# Reading a nanobody's interface with a molybdopterin-binding protein

The target is a molybdopterin-binding protein from Pseudomonadota.

Target sequence: MKLSARNVIAGKVVAVTKGVTTAHVKIEIASGRLITSSITNEAVDDLDLKVGDDVSAIIKSSDVLIGKE

Starting nanobody, numbered sequentially along the chain: QVQLQESGGGLVQAGESLRLSCAASGGTSSLYLMGWFRQAPGKEREFVASIKVSDGSSYAMDFVKGRFTISRDNSKNTLYLQMNSLKPEDTAVYYCAALSPSRADEFFTEWEYWGQGTQVTVSS

In silico complex, binder last:
């Protein structure tokens, strides 16, 4: 699969927590660094996401803002 | 403030087993995730295994899968790493780490609490 998104970060699922309609999927991406994705419970089920799965965090470049002190 | 203290490291022969312990203290705070990391000389610290405190779901990285098992004793507030079939490449300082529930929903975070480490040396 080829994607137009410029930021594709490989990781492992370390936690999946479903809420009412939305789930938080926490991904270990590098030595001690974690990303949380907020997706629908349906998306979790459609992808059959489980702890230990190899996944990618996919981030469109335009969603990355730069702040400077 | 959560404090983590590792123990159980030492010198063992290849093929032997060792169990690491990590005692968590610092009042009555609950934790969201606990895990083990290791750092060999000249290498970056690497993730080994994690456990979600609320339901015990766990994962160990492929390079230790089938050999290492992470577990937790709720009554003692203690995290364990059972290390079987040890190899010389498992030689490292092993660190316990934890993340509080207040960090569970953050888009980007780092593991919040770290122990001082315990040395594991596997000789051939």
């Amino acid at each position: 699969m080829k994607l137009s998104a410029r930021n594709v970060i490989a990781g492992k699922v370390v936690a999946v927590t479903k809420g009412v309609t939305t789930a938080h999927v926490k991904i270990e991406i590098a030595s001690g660094r974690l990303i949380t994705s907020s997706i629908t419970n349906e998306a979790v089920d459609d992808l059959d996401l489980k702890v230990g799965d190899d996944v990618s965090a996919i981030i469109k470049s335009s969603d990355v803002l730069i702040g400077k002190e | 403030q959560v404090q983590l203290q590792e123990s159980g490291g030492g010198l063992v022969q290849a093929g032997e087993s060792l169990r690491l312990s990590c005692a968590a203290s610092g009042g009555t705070s609950s934790l969201y995730l606990m895990g083990w990391f290791r750092q060999a000389p000249g290498k970056e610290r690497e993730f080994v295994a994690s456990i979600k405190v609320s339901d015990g779901s766990s994962y160990a990285m492929d390079f230790v899968k089938g050999r290492f098992t992470i577990s937790r004793d709720n009554s003692k507030n203690t995290l364990y790493l059972q290390m079987n079939s040890l190899k010389p490449e498992d030689t490292a300082v092993y660190y316990c780490a934890a993340l509080s529930p207040s960090r569970a929903d953050e888009f980007f975070t780092e593991w919040e609490y770290w122990g001082q480490g315990t040395q594991v040396t596997v000789s051939s």

Every structure and every change in binding described here is a computer's prediction, not a measurement.

## Step 1

The starting nanobody cannot be placed reliably on the target, so its contacts are unknown. What happens with glycine in place of Phe108, in its CDR3 loop?

Prediction: The variant ranks lower, and the start remains the incumbent. Glycine may cost packing or loosen the loop, but no dependable pose shows which.

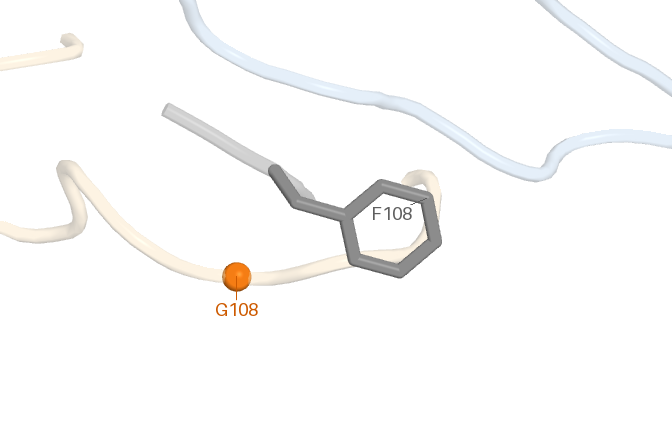
Glycine (orange) in place of Phe108 (gray), with the old binder overlaid on the new pose and no target residue (blue elsewhere) near enough to draw. Each close-up shows one of several predicted models, with close polar atoms joined by dashes; the text follows the consensus of the predictions, so the two can differ.

## Step 2

Does a larger hydrophobic side chain help, with phenylalanine in place of Leu99 in CDR3?

Prediction: This design ranks lower and is dropped. Its placement stays uncertain, so contacts cannot explain why.

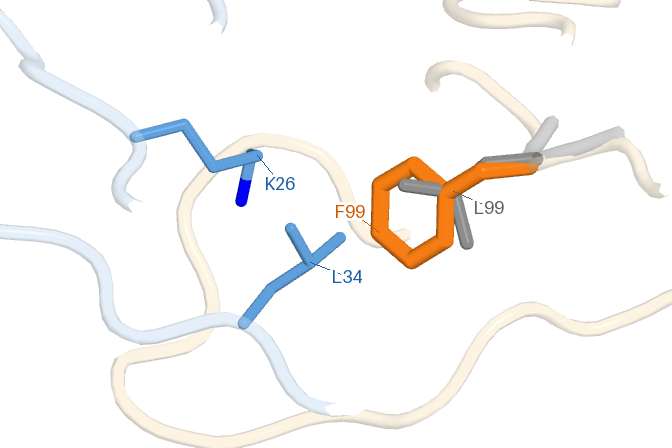
Phenylalanine in place of Leu99, with target Lys26 and Leu34.

## Step 3

What about a shorter acid in CDR3, aspartate in place of Glu106?

Prediction: The ranking hardly moves. No trustworthy pose emerges, and Glu106 stays.

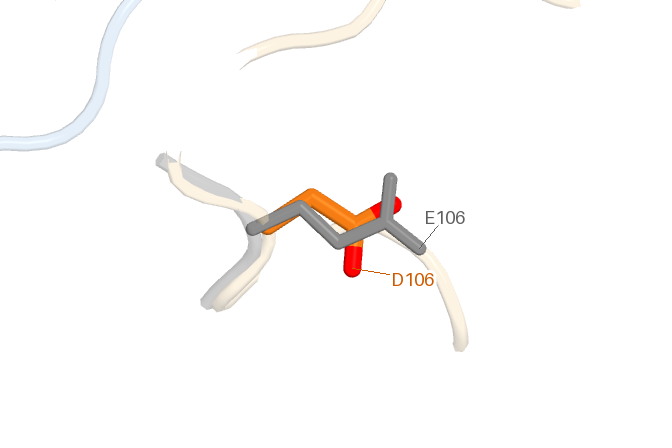
Aspartate in place of Glu106, with no target residue close enough to show.

## Step 4

Would a longer acid next door matter, glutamate in place of Asp105?

Prediction: It ranks level with the incumbent, which stays. The binding geometry is still unresolved.

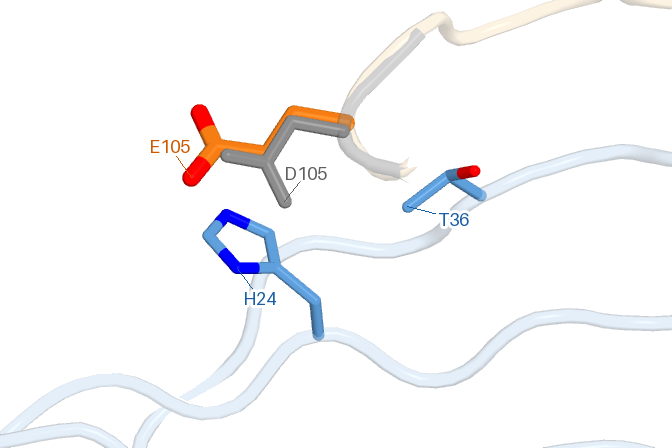
Glutamate in place of Asp105, with target His24 and Thr36.

## Step 5

How does CDR2 take a bulky ring, tryptophan in place of Ser58?

Prediction: Modelled binding is about the same. The added surface does not settle the pose, and serine is retained.

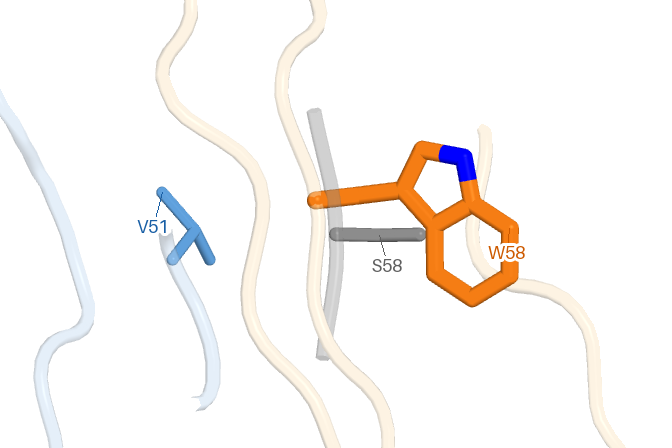
Tryptophan in place of Ser58, with target Val51.

## Step 6

What if CDR3 loses a charge, with alanine in place of Asp105?

Prediction: The rank is little changed, and the incumbent holds. Placement remains doubtful, but this charge seems dispensable.

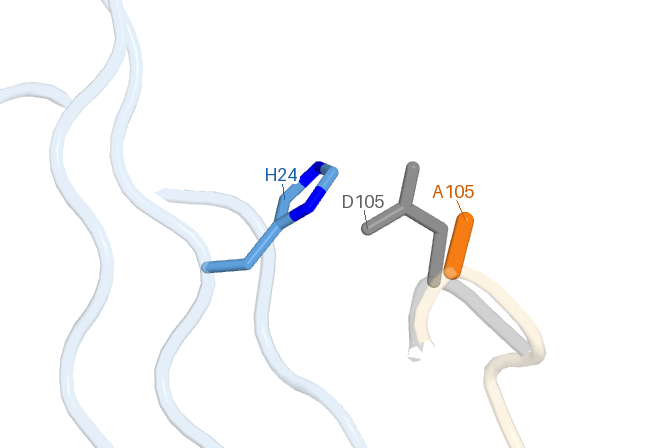
Alanine in place of Asp105, with target His24.

## Step 7

Does a flexible, unbranched side chain suit CDR3, methionine in place of Leu99?

Prediction: The variant is predicted to bind more weakly, so leucine stays. Since phenylalanine also ranks lower, leucine's shape may matter, though no reliable pose confirms this.

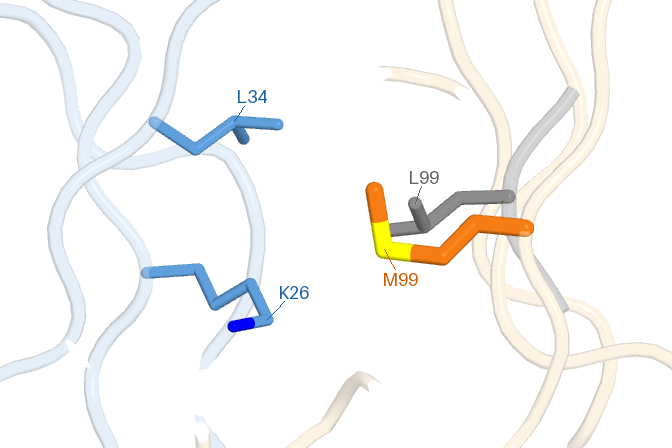
Methionine in place of Leu99, with target Lys26 and Leu34.

## Step 8

What comes of a smaller aromatic in CDR3, phenylalanine in place of Trp111?

Prediction: The two designs rank about equally. Neither has a well-defined pose, and tryptophan remains.

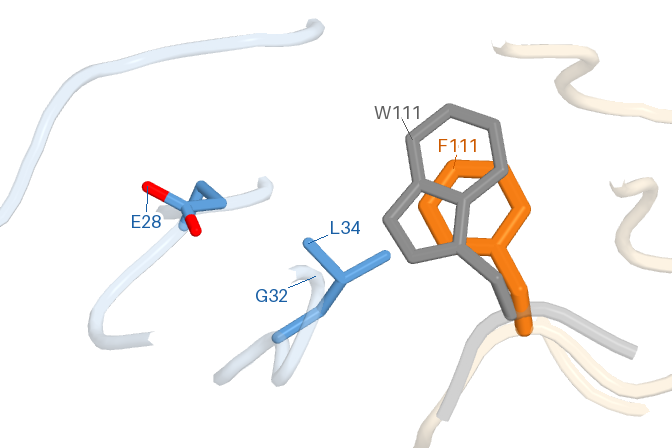
Phenylalanine in place of Trp111, with target Glu28, Gly32 and Leu34.

## Step 9

In CDR1, Tyr32 has no contacts we can trust. What does glutamate in place of Tyr32 do?

Prediction: The swap ranks higher and gives us a new incumbent. The nanobody now has a credible pose, in which Glu32 forms a salt bridge with target Lys26. Pairing these charges plausibly helps orient the binder.

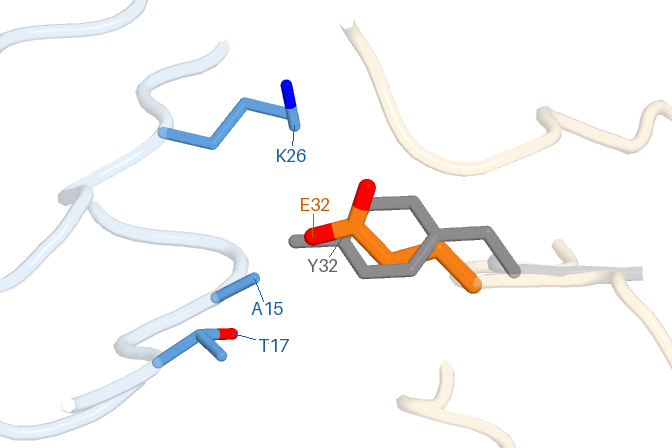
Glutamate in place of Tyr32, with target Ala15, Thr17 and Lys26.

## Step 10

With Glu32 carried forward, binder Asp105 makes no lasting target contact. Does glutamate in place of Asp105 matter now?

Prediction: There is no real change in rank, and the swap is left behind. Glu105 finds no steady partner either. A salt bridge appears between binder Glu110 and target Arg33, without evident benefit.

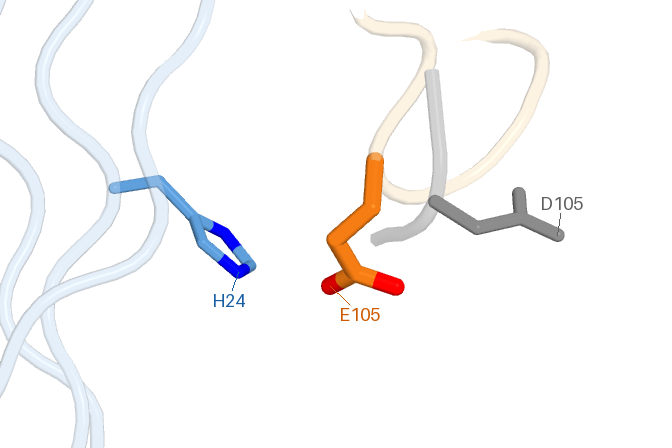
Glutamate in place of Asp105, with target His24.

## Step 11

Binder Phe108 rests against target Ile35. What follows from adding a hydroxyl, with tyrosine in place of Phe108?

Prediction: The variant ranks alongside the incumbent and is not adopted. Tyr108 lies against target Arg33 instead, while binder Leu99 loses target Leu34. Set beside the glycine result, this suggests that having a ring matters more than its exact partner.

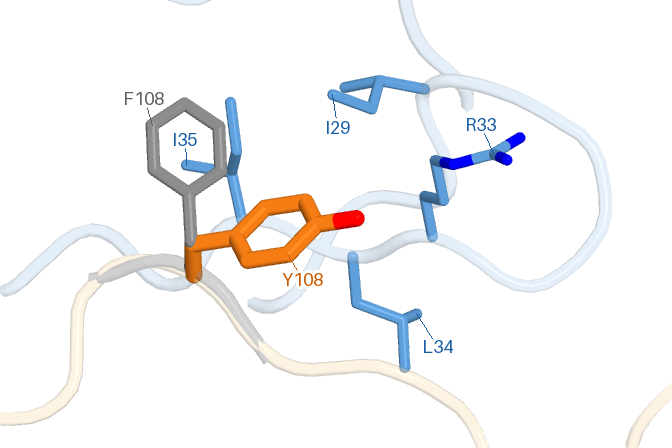
Tyrosine in place of Phe108, with target Ile29, Arg33, Leu34 and Ile35.

## Step 12

Binder Glu106 only grazes target Thr36. How does aspartate in place of Glu106 fare in this background?

Prediction: Computed binding holds steady, and Glu106 stays. Aspartate also just brushes Thr36, suggesting a peripheral position. Binder Glu110 again gains its bridge to target Arg33.

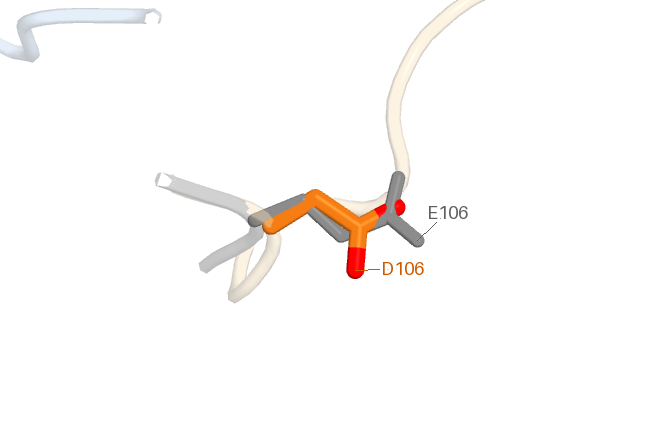
Aspartate in place of Glu106, with no target residue within drawing range.

## Step 13

In CDR2, Lys52 hydrogen-bonds to target Thr17 and the backbone of target Val16. What would you expect from glutamine in place of Lys52?

Prediction: This design is predicted to bind far more tightly and becomes the incumbent. Gln52 keeps those hydrogen bonds and adds packing against target Ala15. Elsewhere, binder Glu110 pairs with target Arg33, while binder Met61 and Leu99 lose touch with target Lys12 and Leu34, respectively. A neutral amide probably satisfies the same polar groups without the cost of partly burying a positive charge on a face that already carries lysines.

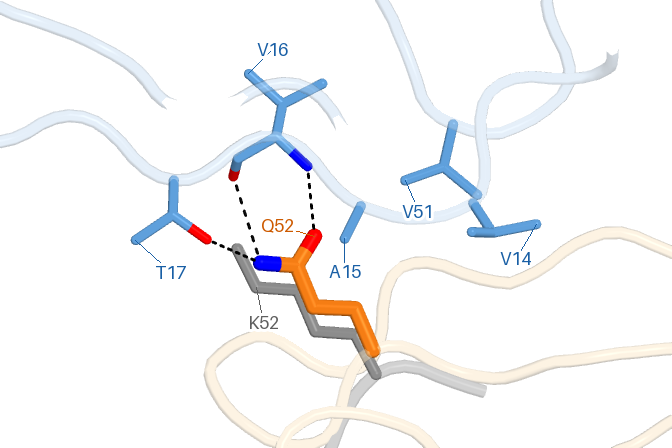
Glutamine in place of Lys52, with target Val14, Ala15, Val16, Thr17 and Val51.

## Step 14

In CDR3, Thr109 shares a backbone hydrogen bond with target Leu34. Does losing a methyl group matter, with serine in place of Thr109?

Prediction: The ranking is essentially unchanged, so threonine stays. The main-chain bond survives, likely because it needs no methyl group, although binder Glu110 loses its bridge to target Arg33.

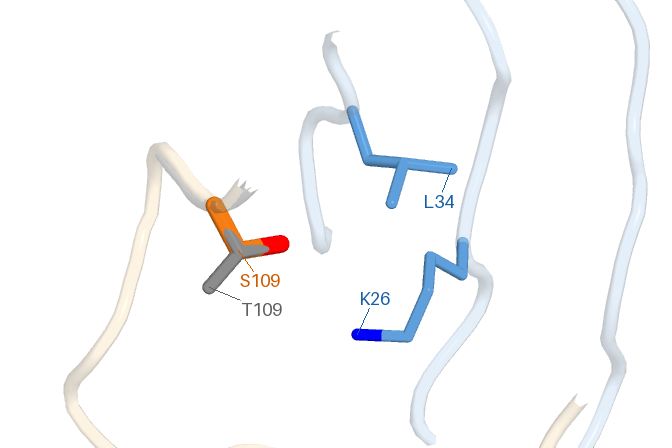
Serine in place of Thr109, with target Lys26 and Leu34.

## Step 15

Binder Phe107 nestles against target Ile35 and Ile59 and hydrogen-bonds, backbone to backbone, with target Thr36. What about methionine in place of Phe107?

Prediction: It roughly ties with the incumbent, which is kept. Methionine preserves all these contacts, so a sizeable hydrophobic side chain seems sufficient here.

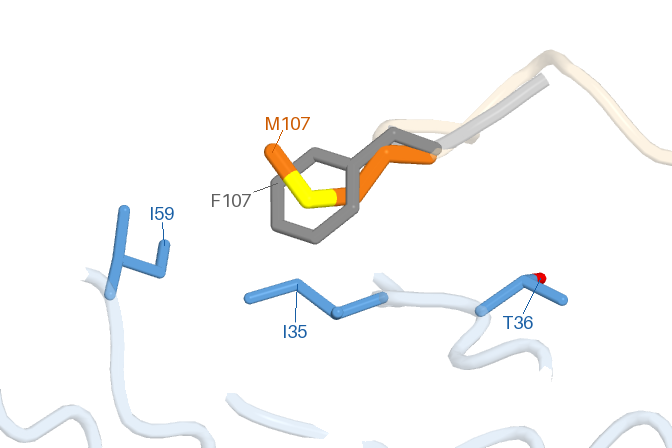
Methionine in place of Phe107, with target Ile35, Thr36 and Ile59.

## Step 16

Binder Asp105 still lacks a steady partner. With Gln52 present, what does glutamate in place of Asp105 bring?

Prediction: The design ranks about where the incumbent does, and aspartate stays. Glu105 reaches target His24, while binder Glu32 loses its salt bridge to target Lys26. These changes may offset each other, or both may be minor.

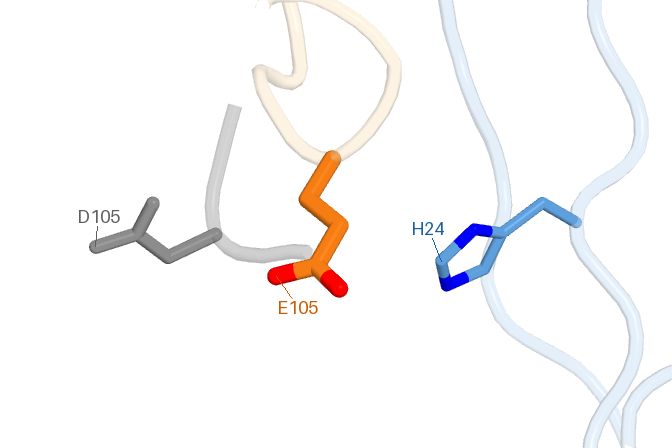
Glutamate in place of Asp105, with target His24 and the old binder overlaid on the new pose.

## Step 17

In CDR2, Tyr59 hydrogen-bonds to target Lys12 and leans on both it and target Gly52. What happens with threonine in place of Tyr59?

Prediction: The variant ranks higher and takes over as incumbent. Thr59 gives up the hydrogen bond but touches target Lys12, Val51 and Gly52. In the binder's framework, Phe37 now meets target Glu28, and Met61 regains target Lys12. Binder Asp62 comes near the like-charged target Asp54, and binder Glu110 loses target Arg33. The smaller side chain may let the framework sit closer, outweighing those costs.

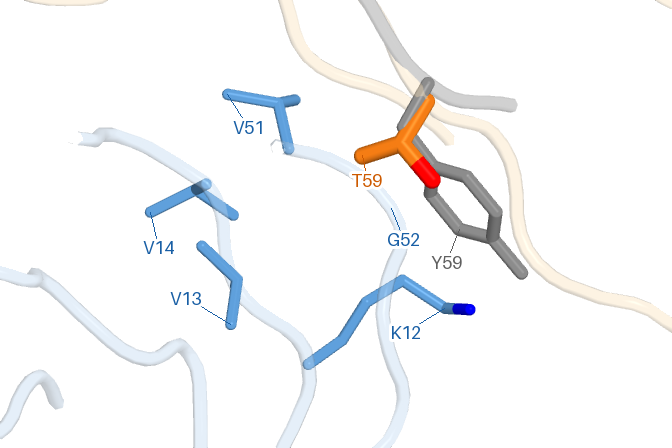
Threonine in place of Tyr59, with target Lys12, Val13, Val14, Val51 and Gly52.

## Step 18

Binder Trp111 hydrogen-bonds to target Glu28, covers target Gly32 and Leu34, and shares a backbone hydrogen bond with that glycine. What does serine in place of Trp111 do?

Prediction: The design ranks far lower and is discarded. It can no longer be placed reliably, probably because serine cannot replace the ring's packing. Phenylalanine's earlier neutral result fits that reading, although it comes from a design with an uncertain pose.

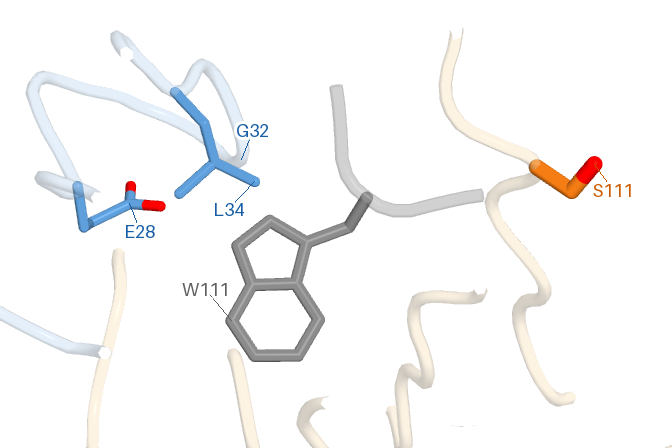
Serine in place of Trp111, overlaid on the earlier design's pose, with target Glu28, Gly32 and Leu34.

## What this target wants from a binder

The best design carries Glu32, Gln52 and Thr59. It has a confidently modelled interface and is predicted to bind far more tightly than the start.

Final sequence: QVQLQESGGGLVQAGESLRLSCAASGGTSSLELMGWFRQAPGKEREFVASIQVSDGSSTAMDFVKGRFTISRDNSKNTLYLQMNSLKPEDTAVYYCAALSPSRADEFFTEWEYWGQGTQVTVSS

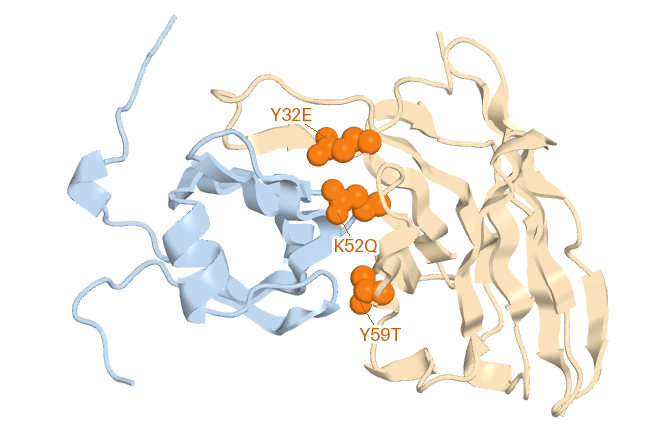
The final complex, with the target pale blue, the binder pale orange and side chains that differ from the start as orange spheres.

The predictions favor a CDR3 that pairs its backbone with the target's, through binder residues 107, 109 and 111 against target Thr36, Leu34 and Gly32. Along this stretch they favor a large aromatic at 111, an aromatic at 108 and a hydrophobic side chain at 107, while threonine or serine serves at 109.

In CDR2, they favor a neutral amide at 52 and compact threonine at 59, with framework Phe37, Phe47 and Met61 resting on the target. In CDR1, glutamate is preferred to tyrosine at 32, although its salt bridge is not among the final contacts, where binder Leu99 and Ser102 engage target Lys26.

The predictions argue against stripping the rings from binder positions 108 and 111, keeping lysine at 52, or exchanging Leu99 for phenylalanine or methionine, though the losses at 99 and 108 come only from the poorly placed starting design. Changing the length of the acids at 105 and 106 makes little predicted difference.